The site on FadM, an acyl-CoA thioesterase from Aquamicrobium, posed a mixed chemical problem. Its N-terminal strand offered backbone groups for hydrogen bonding, while the nearby helices and loops interspersed polar side chains with methionine, tryptophan and leucine. A binder had to cover the nonpolar surface without leaving buried polar groups unpaired.

The target sequence was: MTWEMQTALRFRDFDYLGHMTATSYLAFVEEARVAWLSQATNGEPPAYVVATQTLDFHREILPADGPIRIMIDAQLISPRKVSVSEKLVGVDGHLHASSSAILVGWDTAGRCPRPFTEAEKLLFCDVADGDRSVTEAGDDKGV

The starting binder, a 113-residue nanobody, was: DVQLQASGGGSVQAGGSLRLSCVASQNIFRFNIMGWYRQVPGSQRERVALIGDVGSSRAGSVEGRFTISRDNAKNSIYLQMNNLKPEDSAVYYCRAVGSDDYWGQGTQVTVSS

A model of the two together, with the target as the first chain:
Amino acid sequence: MTWEMQTALRFRDFDYLGHMTATSYLAFVEEARVAWLSQATNGEPPAYVVATQTLDFHREILPADGPIRIMIDAQLISPRKVSVSEKLVGVDGHLHASSSAILVGWDTAGRCPRPFTEAEKLLFCDVADGDRSVTEAGDDKGV
Amino acid sequence: DVQLQASGGGSVQAGGSLRLSCVASQNIFRFNIMGWYRQVPGSQRERVALIGDVGSSRAGSVEGRFTISRDNAKNSIYLQMNNLKPEDSAVYYCRAVGSDDYWGQGTQVTVSS
């Protein structure tokens, strides 16, 4: 499952040279992660931390490239860790930036790693998501 | 208690289009995720497309062909299915996920070659 959102480019996303700064790229990616993971919460902010982060710049983003599509693919690599890949794609379909990260589920009260919930795993790829057993109970596993 | 009513299925030739609708009996703002699943007899239900408040997801098998949308005023979600293939033939189920988990009854889509 590839998740995507569209976001407008803001005047504040560019420096005085008309270039999008590296911090602005990361801010877009982080906003997308929050929006994506918030689908698995009950009105609470999503709880995770970033263990690793790589950001690659392929093509300059200019105001005319907006709105930008931010695409997320995620794969669970352990009960507490998910590998994420993000793409920033311009209105004309060009890849402007790509990102990869390891996100760790976070227990805010205990301040320690936690397993991802079943609701969160619904957002990840390759979680047997088409694999409902042929059972009498009628396929209830809402992953 | 929430009821989900799916409609818009039918028979179409390969390359054709259909639009599925799912109407909730209550305000859909209460659900974090709504979406469409499909099931072929003898297989498990698979995720087709999901939609939240901000963004949406689609399975790779339907990328570029199916579009999910949401109309909060009508308490509805939709699945626009273009360039249909015989392998898209299934019963399509609407789902709503929040604090509770609800399923619609499903609507049959049949694509003939």
């Amino acid at each position: 499952m590839t998740w995507e959102m569209q976001t407008a480019l803001r005047f504040r996303d560019f420096d005085y040279l008309g270039h999008m700064t590296a911090t602005s790229y990361l801010a877009f990616v982080e906003e997308a992660r929050v929006a994506w993971l918030s689908q698995a919460t009950n009105g609470e902010p999503p709880a995770y931390v970033v263990a690793t982060q790589t950001l690659d710049f392929h093509r300059e983003i200019l105001p005319a490239d907006g709105p930008i599509r931010i695409m997320i693919d995620a794969q669970l690599i352990s009960p507490r860790k998910v590998s994420v890949s993000e793409k920033l794609v311009g209105v004309d379909g060009h890849l402007h930036a790509s990102s990869s990260a390891i996100l760790v589920g976070w227990d805010t009260a205990g301040r320690c790693p936690r397993p991802f919930t079943e609701a969160e795993k619904l957002l990840f790829c390759d979680v047997a998501d088409g694999d409902r057993s042929v059972t009498e109970a009628g396929d209830d596993k809402g992953v | 208690d929430v009821q989900l009513q799916a409609s818009g299925g039918g028979s179409v030739q390969a390359g054709g289009s259909l639009r599925l609708s799912c109407v909730a009996s209550q305000n859909i703002f209460r659900f974090n995720i709504m979406g469409w699943y499909r099931q072929v007899p003898g297989s498990q239900r698979e995720r087709v497309a999901l939609i939240g408040d901000v963004g949406s997801s689609r399975a790779g098998s339907v990328e570029g062909r199916f579009t999910i949308s949401r109309d909060n005023a009508k308490n509805s979600i939709y699945l626009q299915m273009n360039n249909l293939k015989p392998e898209d033939s299934a019963v399509y189920y609407c789902r709503a996920v929040g604090s509770d988990d609800y399923w619609g009854q499903g609507t049959q889509v049949t694509v003939s070659s």

Numbering ran sequentially along each chain rather than by an antibody convention. All structures and outcomes were computed, and none had experimental support.

In the starting model, the binder's CDR2 loop paired its backbone with target T2 and E4, CDR1 met target Q39 and T41, and framework residues lay against target M1. Each trial made one mutation in the baseline, the best design up to that point.

## Trial 1: S to T at position 56

In CDR2, S56 shared a backbone hydrogen bond with target E4. Changing S to T made predicted binding stronger, and the variant became the baseline.

T56 kept that bond, although the backbone of binder G52 lost its bond to target Q39. Threonine's branched side chain favors extended conformations, so it may have steadied the strand pairing.

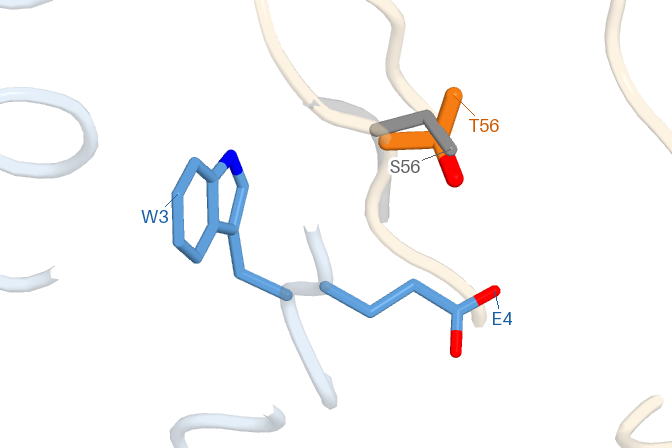
S to T at position 56 beside target W3 and E4, with the old side chain gray, the new one orange and target residues blue. Only one of the repeated predictions is pictured each time, with dashes for its possible hydrogen bonds; a bond that most other predictions lack is treated as absent in the text.

## Trial 2: R to E at position 58

R58 in CDR2 paired with the backbone of target T2 and formed a salt bridge with target E4, but lay near the like charge of target R69. The R to E variant's predicted binding paralleled that of the baseline, which was retained.

E58 only grazed target M1 and T2. New contacts may have compensated: binder L50 reached target W3, and the backbones of binder D53 and V54 bonded to target Q39.

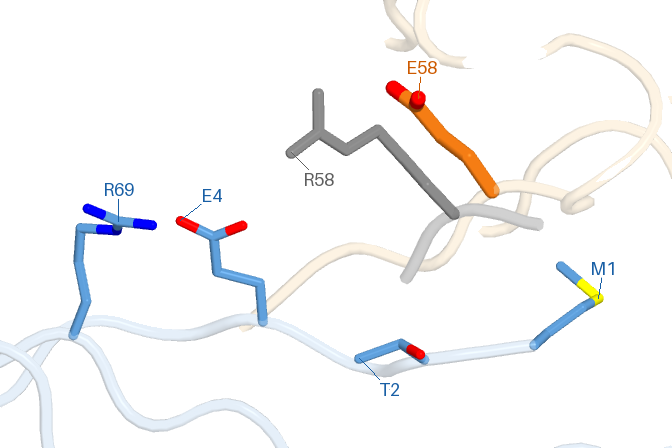
R to E at position 58, with target M1, T2, E4 and R69.

## Trial 3: G to S at position 55

G55 in CDR2 made glancing contact with target W3, E4, M5 and Q39. For G to S, the prediction was a large setback.

The variant could not be placed reliably on the target. Since serine adds little bulk, the loop may have depended on backbone angles that only glycine adopts easily.

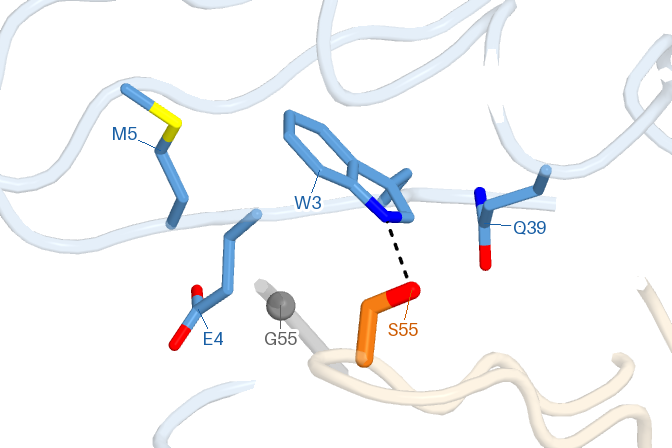
G to S at position 55, with target W3, E4, M5 and Q39.

## Trial 4: R to Y at position 95

In CDR3, R95 just brushed target L122. Changing R to Y weakened predicted binding.

Y95 hydrogen-bonded to target R132, but the pose shifted, binder N32 lost a bond to the backbone of target Q39, and binder E63 approached the like charge of target E4. These costs may have outweighed the new bond.

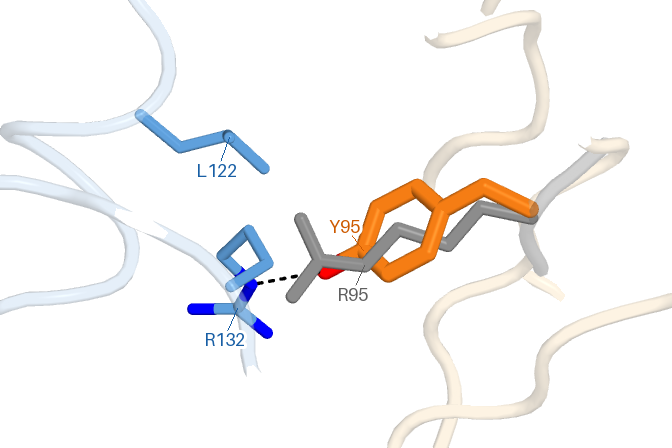
R to Y at position 95, with target L122 and R132 and the old binder overlaid on the new pose.

## Trial 5: S to G at position 57

S57 in CDR2 rested against target M1 and W3. In predicted binding, the S to G variant outperformed the baseline and replaced it, carrying T56 and G57 forward.

G57 only skimmed target M1, T2 and W3, but the binder shifted. Its L50 gained contact with target W3 and L122, its D53 backbone bonded to target Q39, and its R58 no longer sat near target R69, although its N32 lost the bond to the target Q39 backbone. Removing the side chain probably let neighboring residues settle more closely.

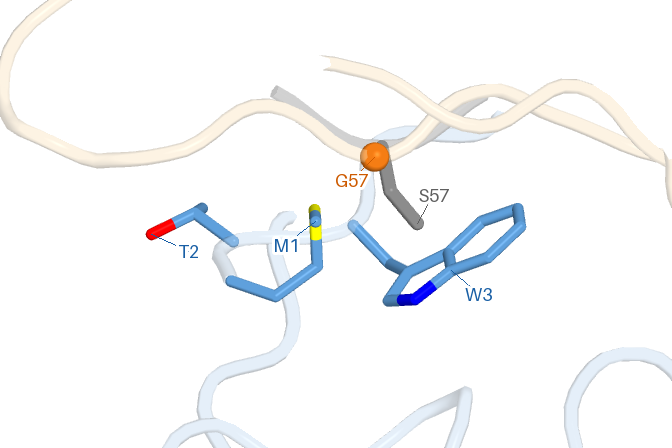
S to G at position 57, with target M1, T2 and W3.

## Trial 6: G to V at position 57

The newly adopted G57 lay lightly against target M1, T2 and W3. The computed result of G to V was a severe setback.

No dependable binding pose emerged. Together with the gain from removing serine, this suggested that there was little room for a side chain here.

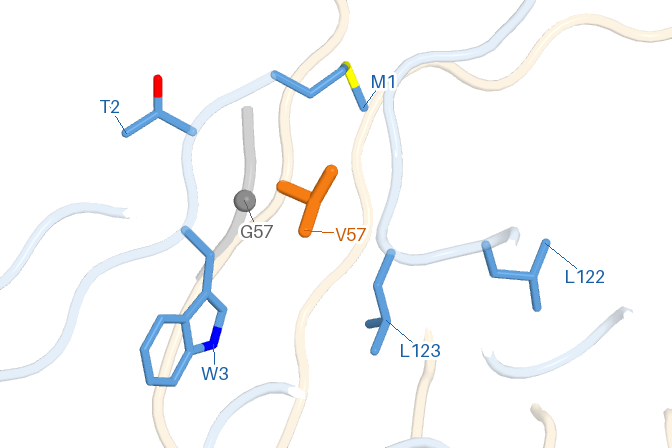
G to V at position 57, with target M1, T2, W3, L122 and L123.

## Trial 7: G to P at position 55

Binder G55 still made only faint contact with target W3, E4, M5 and Q39. Changing G to P made predicted binding far weaker.

The model gave no trustworthy arrangement of the complex. Proline restricts the backbone and lacks an amide hydrogen, and either feature could have disrupted a turn suited to glycine.

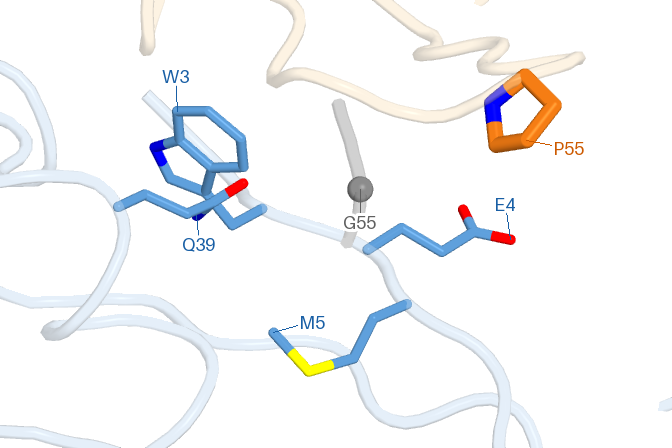
G to P at position 55, with the variant overlaid on the earlier pose beside target W3, E4, M5 and Q39.

## Trial 8: G to V at position 55

This mutation put a branched, nonpolar side chain where G55 had skirted target W3, E4, M5 and Q39. The variant's modelled binding underperformed the baseline.

V55 nestled against target W3, M5, A35 and W36, but the pose moved. Binder N32 and D53 lost their hydrogen bonds to target N42 and Q39, respectively, and binder V54 left target A35. The added packing apparently did not repay the disturbance.

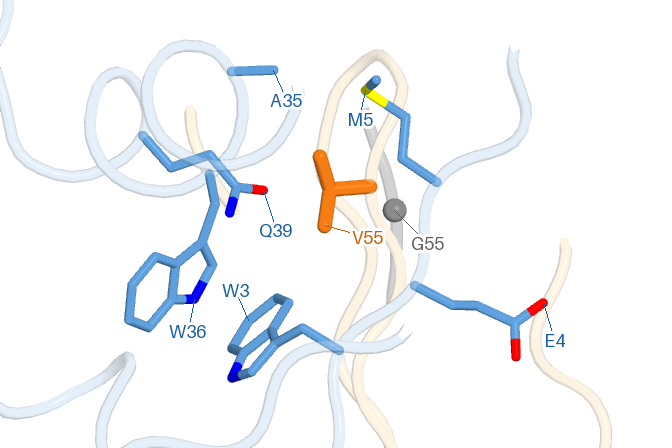
G to V at position 55, with target W3, E4, M5, A35, W36 and Q39.

## Trial 9: R to D at position 95

Changing R to D reversed the charge of a CDR3 residue that only just reached target L122. The prediction was a setback.

D95 made no consistent contact with the target, and so small a loss hardly explained the result. Because tyrosine had also fared worse, arginine may have helped through its charge or by supporting CDR3.

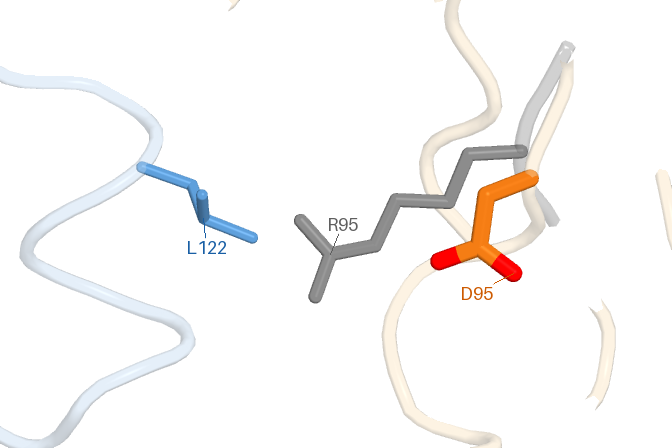
R to D at position 95, with target L122.

## Trial 10: I to F at position 51

I51 in CDR2 had marginal contact with target W3. Replacing I with F made computed binding weaker.

F51 was equally peripheral, but neighboring binder L50 lost contact with target L122. The larger ring may have acted indirectly, by disturbing the nanobody's own packing.

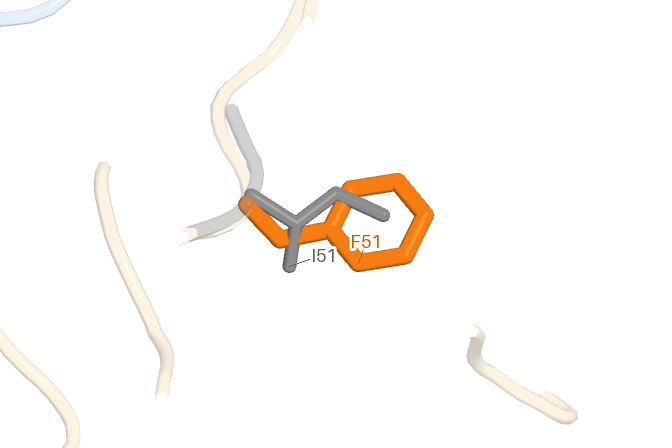
I to F at position 51, with no target residue near enough to be drawn.

## Trial 11: G to Q at position 55

A long, polar side chain was introduced at G55, which had grazed target W3, E4, M5 and Q39. The variant's predicted binding fell far short of the baseline.

Q55 lay against target E4, M5 and W36 and bonded to the backbone of target A32. In the shifted pose, however, binder N32 and D53 lost their bonds to target N42 and Q39, and binder V54 left target M5. Again, local gains seemed to come at the expense of the surrounding interface.

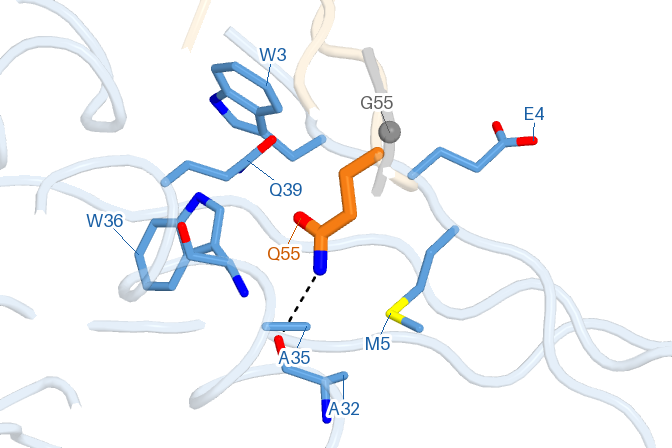
G to Q at position 55, with target W3, E4, M5, A32, A35, W36 and Q39.

## Trial 12: N to K at position 32

In CDR1, N32 hydrogen-bonded to target N42 and the backbone of target T41. N to K was predicted to be a neutral change, and it was not kept.

K32 made only slight contact with target S38, Q39, T41 and G43. The asparagine's bonds therefore appeared dispensable, perhaps because water could satisfy the same groups.

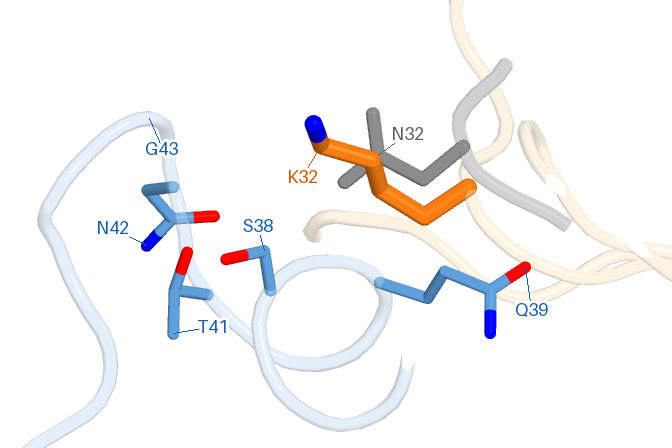
N to K at position 32, with target S38, Q39, T41, N42 and G43.

## Trial 13: V to F at position 54

V54 in CDR2 sat against target M5, A35 and Q39, with its backbone bonded to that glutamine. Changing V to F left predicted binding essentially no different, and the baseline stood.

F54 kept those contacts and added target W3, E4, A32, W36 and I72, while the pose shifted and binder L50 lost target L122. The gain and the loss may have cancelled.

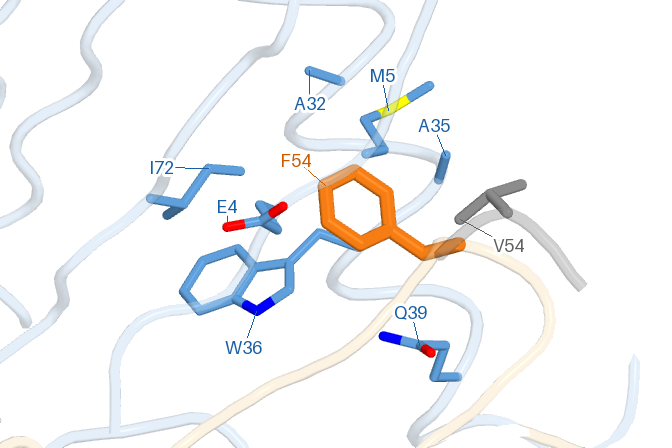
V to F at position 54, with target E4, M5, A32, A35, W36, Q39 and I72.

## Trial 14: I to L at position 51

Binder I51, at the fringe of target W3, was exchanged for its isomer leucine. The variant's predicted binding roughly matched the baseline, so isoleucine stayed.

L51 touched target W3 just as lightly. Set beside the phenylalanine result, this suggested that aliphatic character or size mattered more than the point of branching.

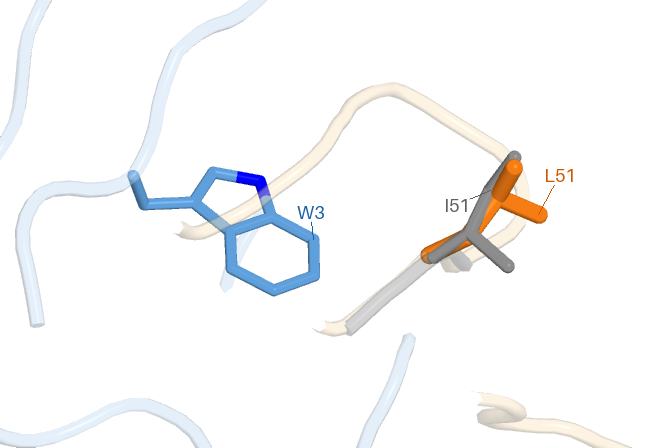
I to L at position 51, with target W3.

## Trial 15: L to M at position 50

L50 in CDR2 spanned target M1, W3 and L122. L to M amounted to a neutral change in the prediction and was not carried forward.

M50 held target M1 and W3 but not L122, while the backbone of binder G55 gained a bond to target Q39. A flexible nonpolar side chain seemed an adequate substitute on this patch.

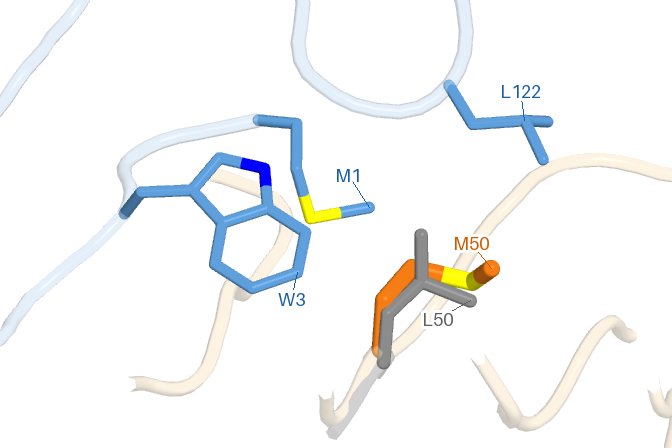
L to M at position 50, with target M1, W3 and L122.

## Trial 16: G to Y at position 55

An aromatic side chain was placed where G55 had scarcely met target W3, E4, M5 and Q39. The mutation made modelled binding weaker.

Y55 pressed against all of those residues, reached target A35, W36 and I72, and bonded to the target A32 backbone. Yet the pose shifted, binder L50 lost target L122, and binder V54 lost target A35 and its bond to target Q39. Even broad contact apparently could not replace the loop geometry that glycine allowed.

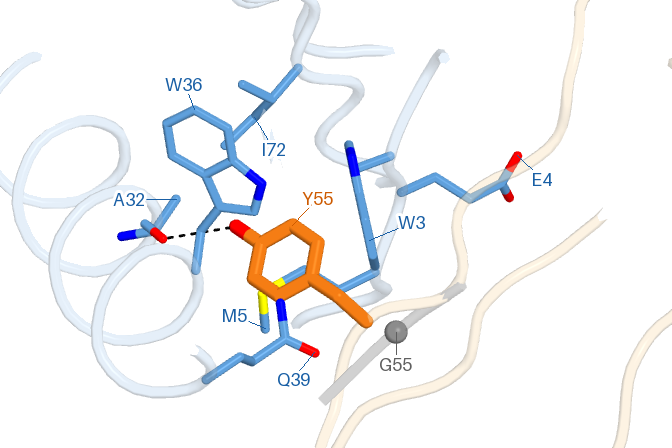
G to Y at position 55, with target W3, E4, M5, A32, W36, Q39 and I72.

## Trial 17: T to K at position 56

Binder T56 paired its backbone with that of target E4. For T to K, the predicted outcome was a large setback.

No reliable pose remained to show why. Although lysine might have attracted target E4, a long, flexible side chain probably suited this close strand pairing less well than compact serine or threonine.

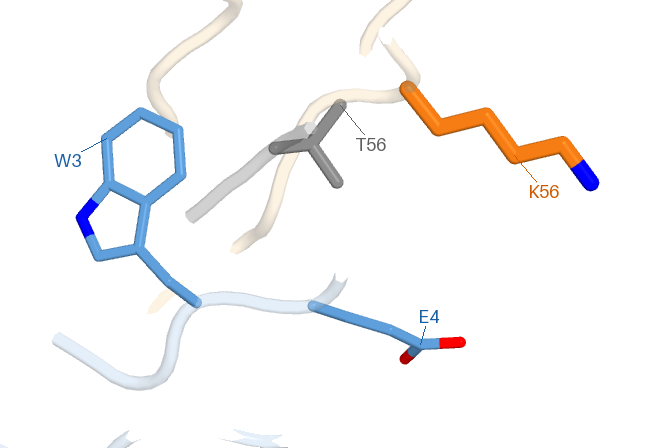
T to K at position 56, with the variant overlaid on the earlier pose beside target W3 and E4.

## What the predictions favored

The best design combined S to T at position 56 with S to G at position 57. Its predicted binding was far better than that of the starting design, although confidence in the modelled interface was only moderate.

Its sequence was: DVQLQASGGGSVQAGGSLRLSCVASQNIFRFNIMGWYRQVPGSQRERVALIGDVGTGRAGSVEGRFTISRDNAKNSIYLQMNNLKPEDSAVYYCRAVGSDDYWGQGTQVTVSS

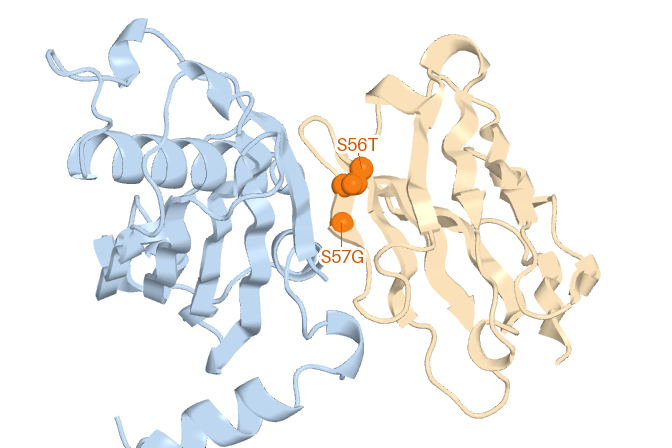
The whole final complex, with the target pale blue, the binder pale orange and the side chains changed from the start as orange spheres.

CDR2 carried most of the modelled interface. The backbones of binder T56 and R58 paired with target E4 and T2, and those of binder D53 and V54 bonded to target Q39. Binder L50 covered target M1, W3 and L122, while binder V54 covered target M5 and A35. Around them, binder R47 lay on target M1 and bonded to the backbones of target L122 and F124, binder I33 met target Q39, and binder V97 met target L122; these three binder positions went untested.

Above all, the predictions favored a compact glycine, threonine, glycine stretch at binder positions 55 to 57. Nonpolar side chains suited the positions nearby: leucine or methionine at 50, isoleucine or leucine at 51, and valine or phenylalanine at 54. Arginine was preferred at 95, whereas 32 and 58 each tolerated the substitution tried.

The predictions disfavored every tested replacement of G55, as well as lysine at 56, valine at 57 and phenylalanine at 51. They suggested that this target rewarded a close backbone fit along its strand, and that extra side-chain contacts were of little value when they displaced existing ones.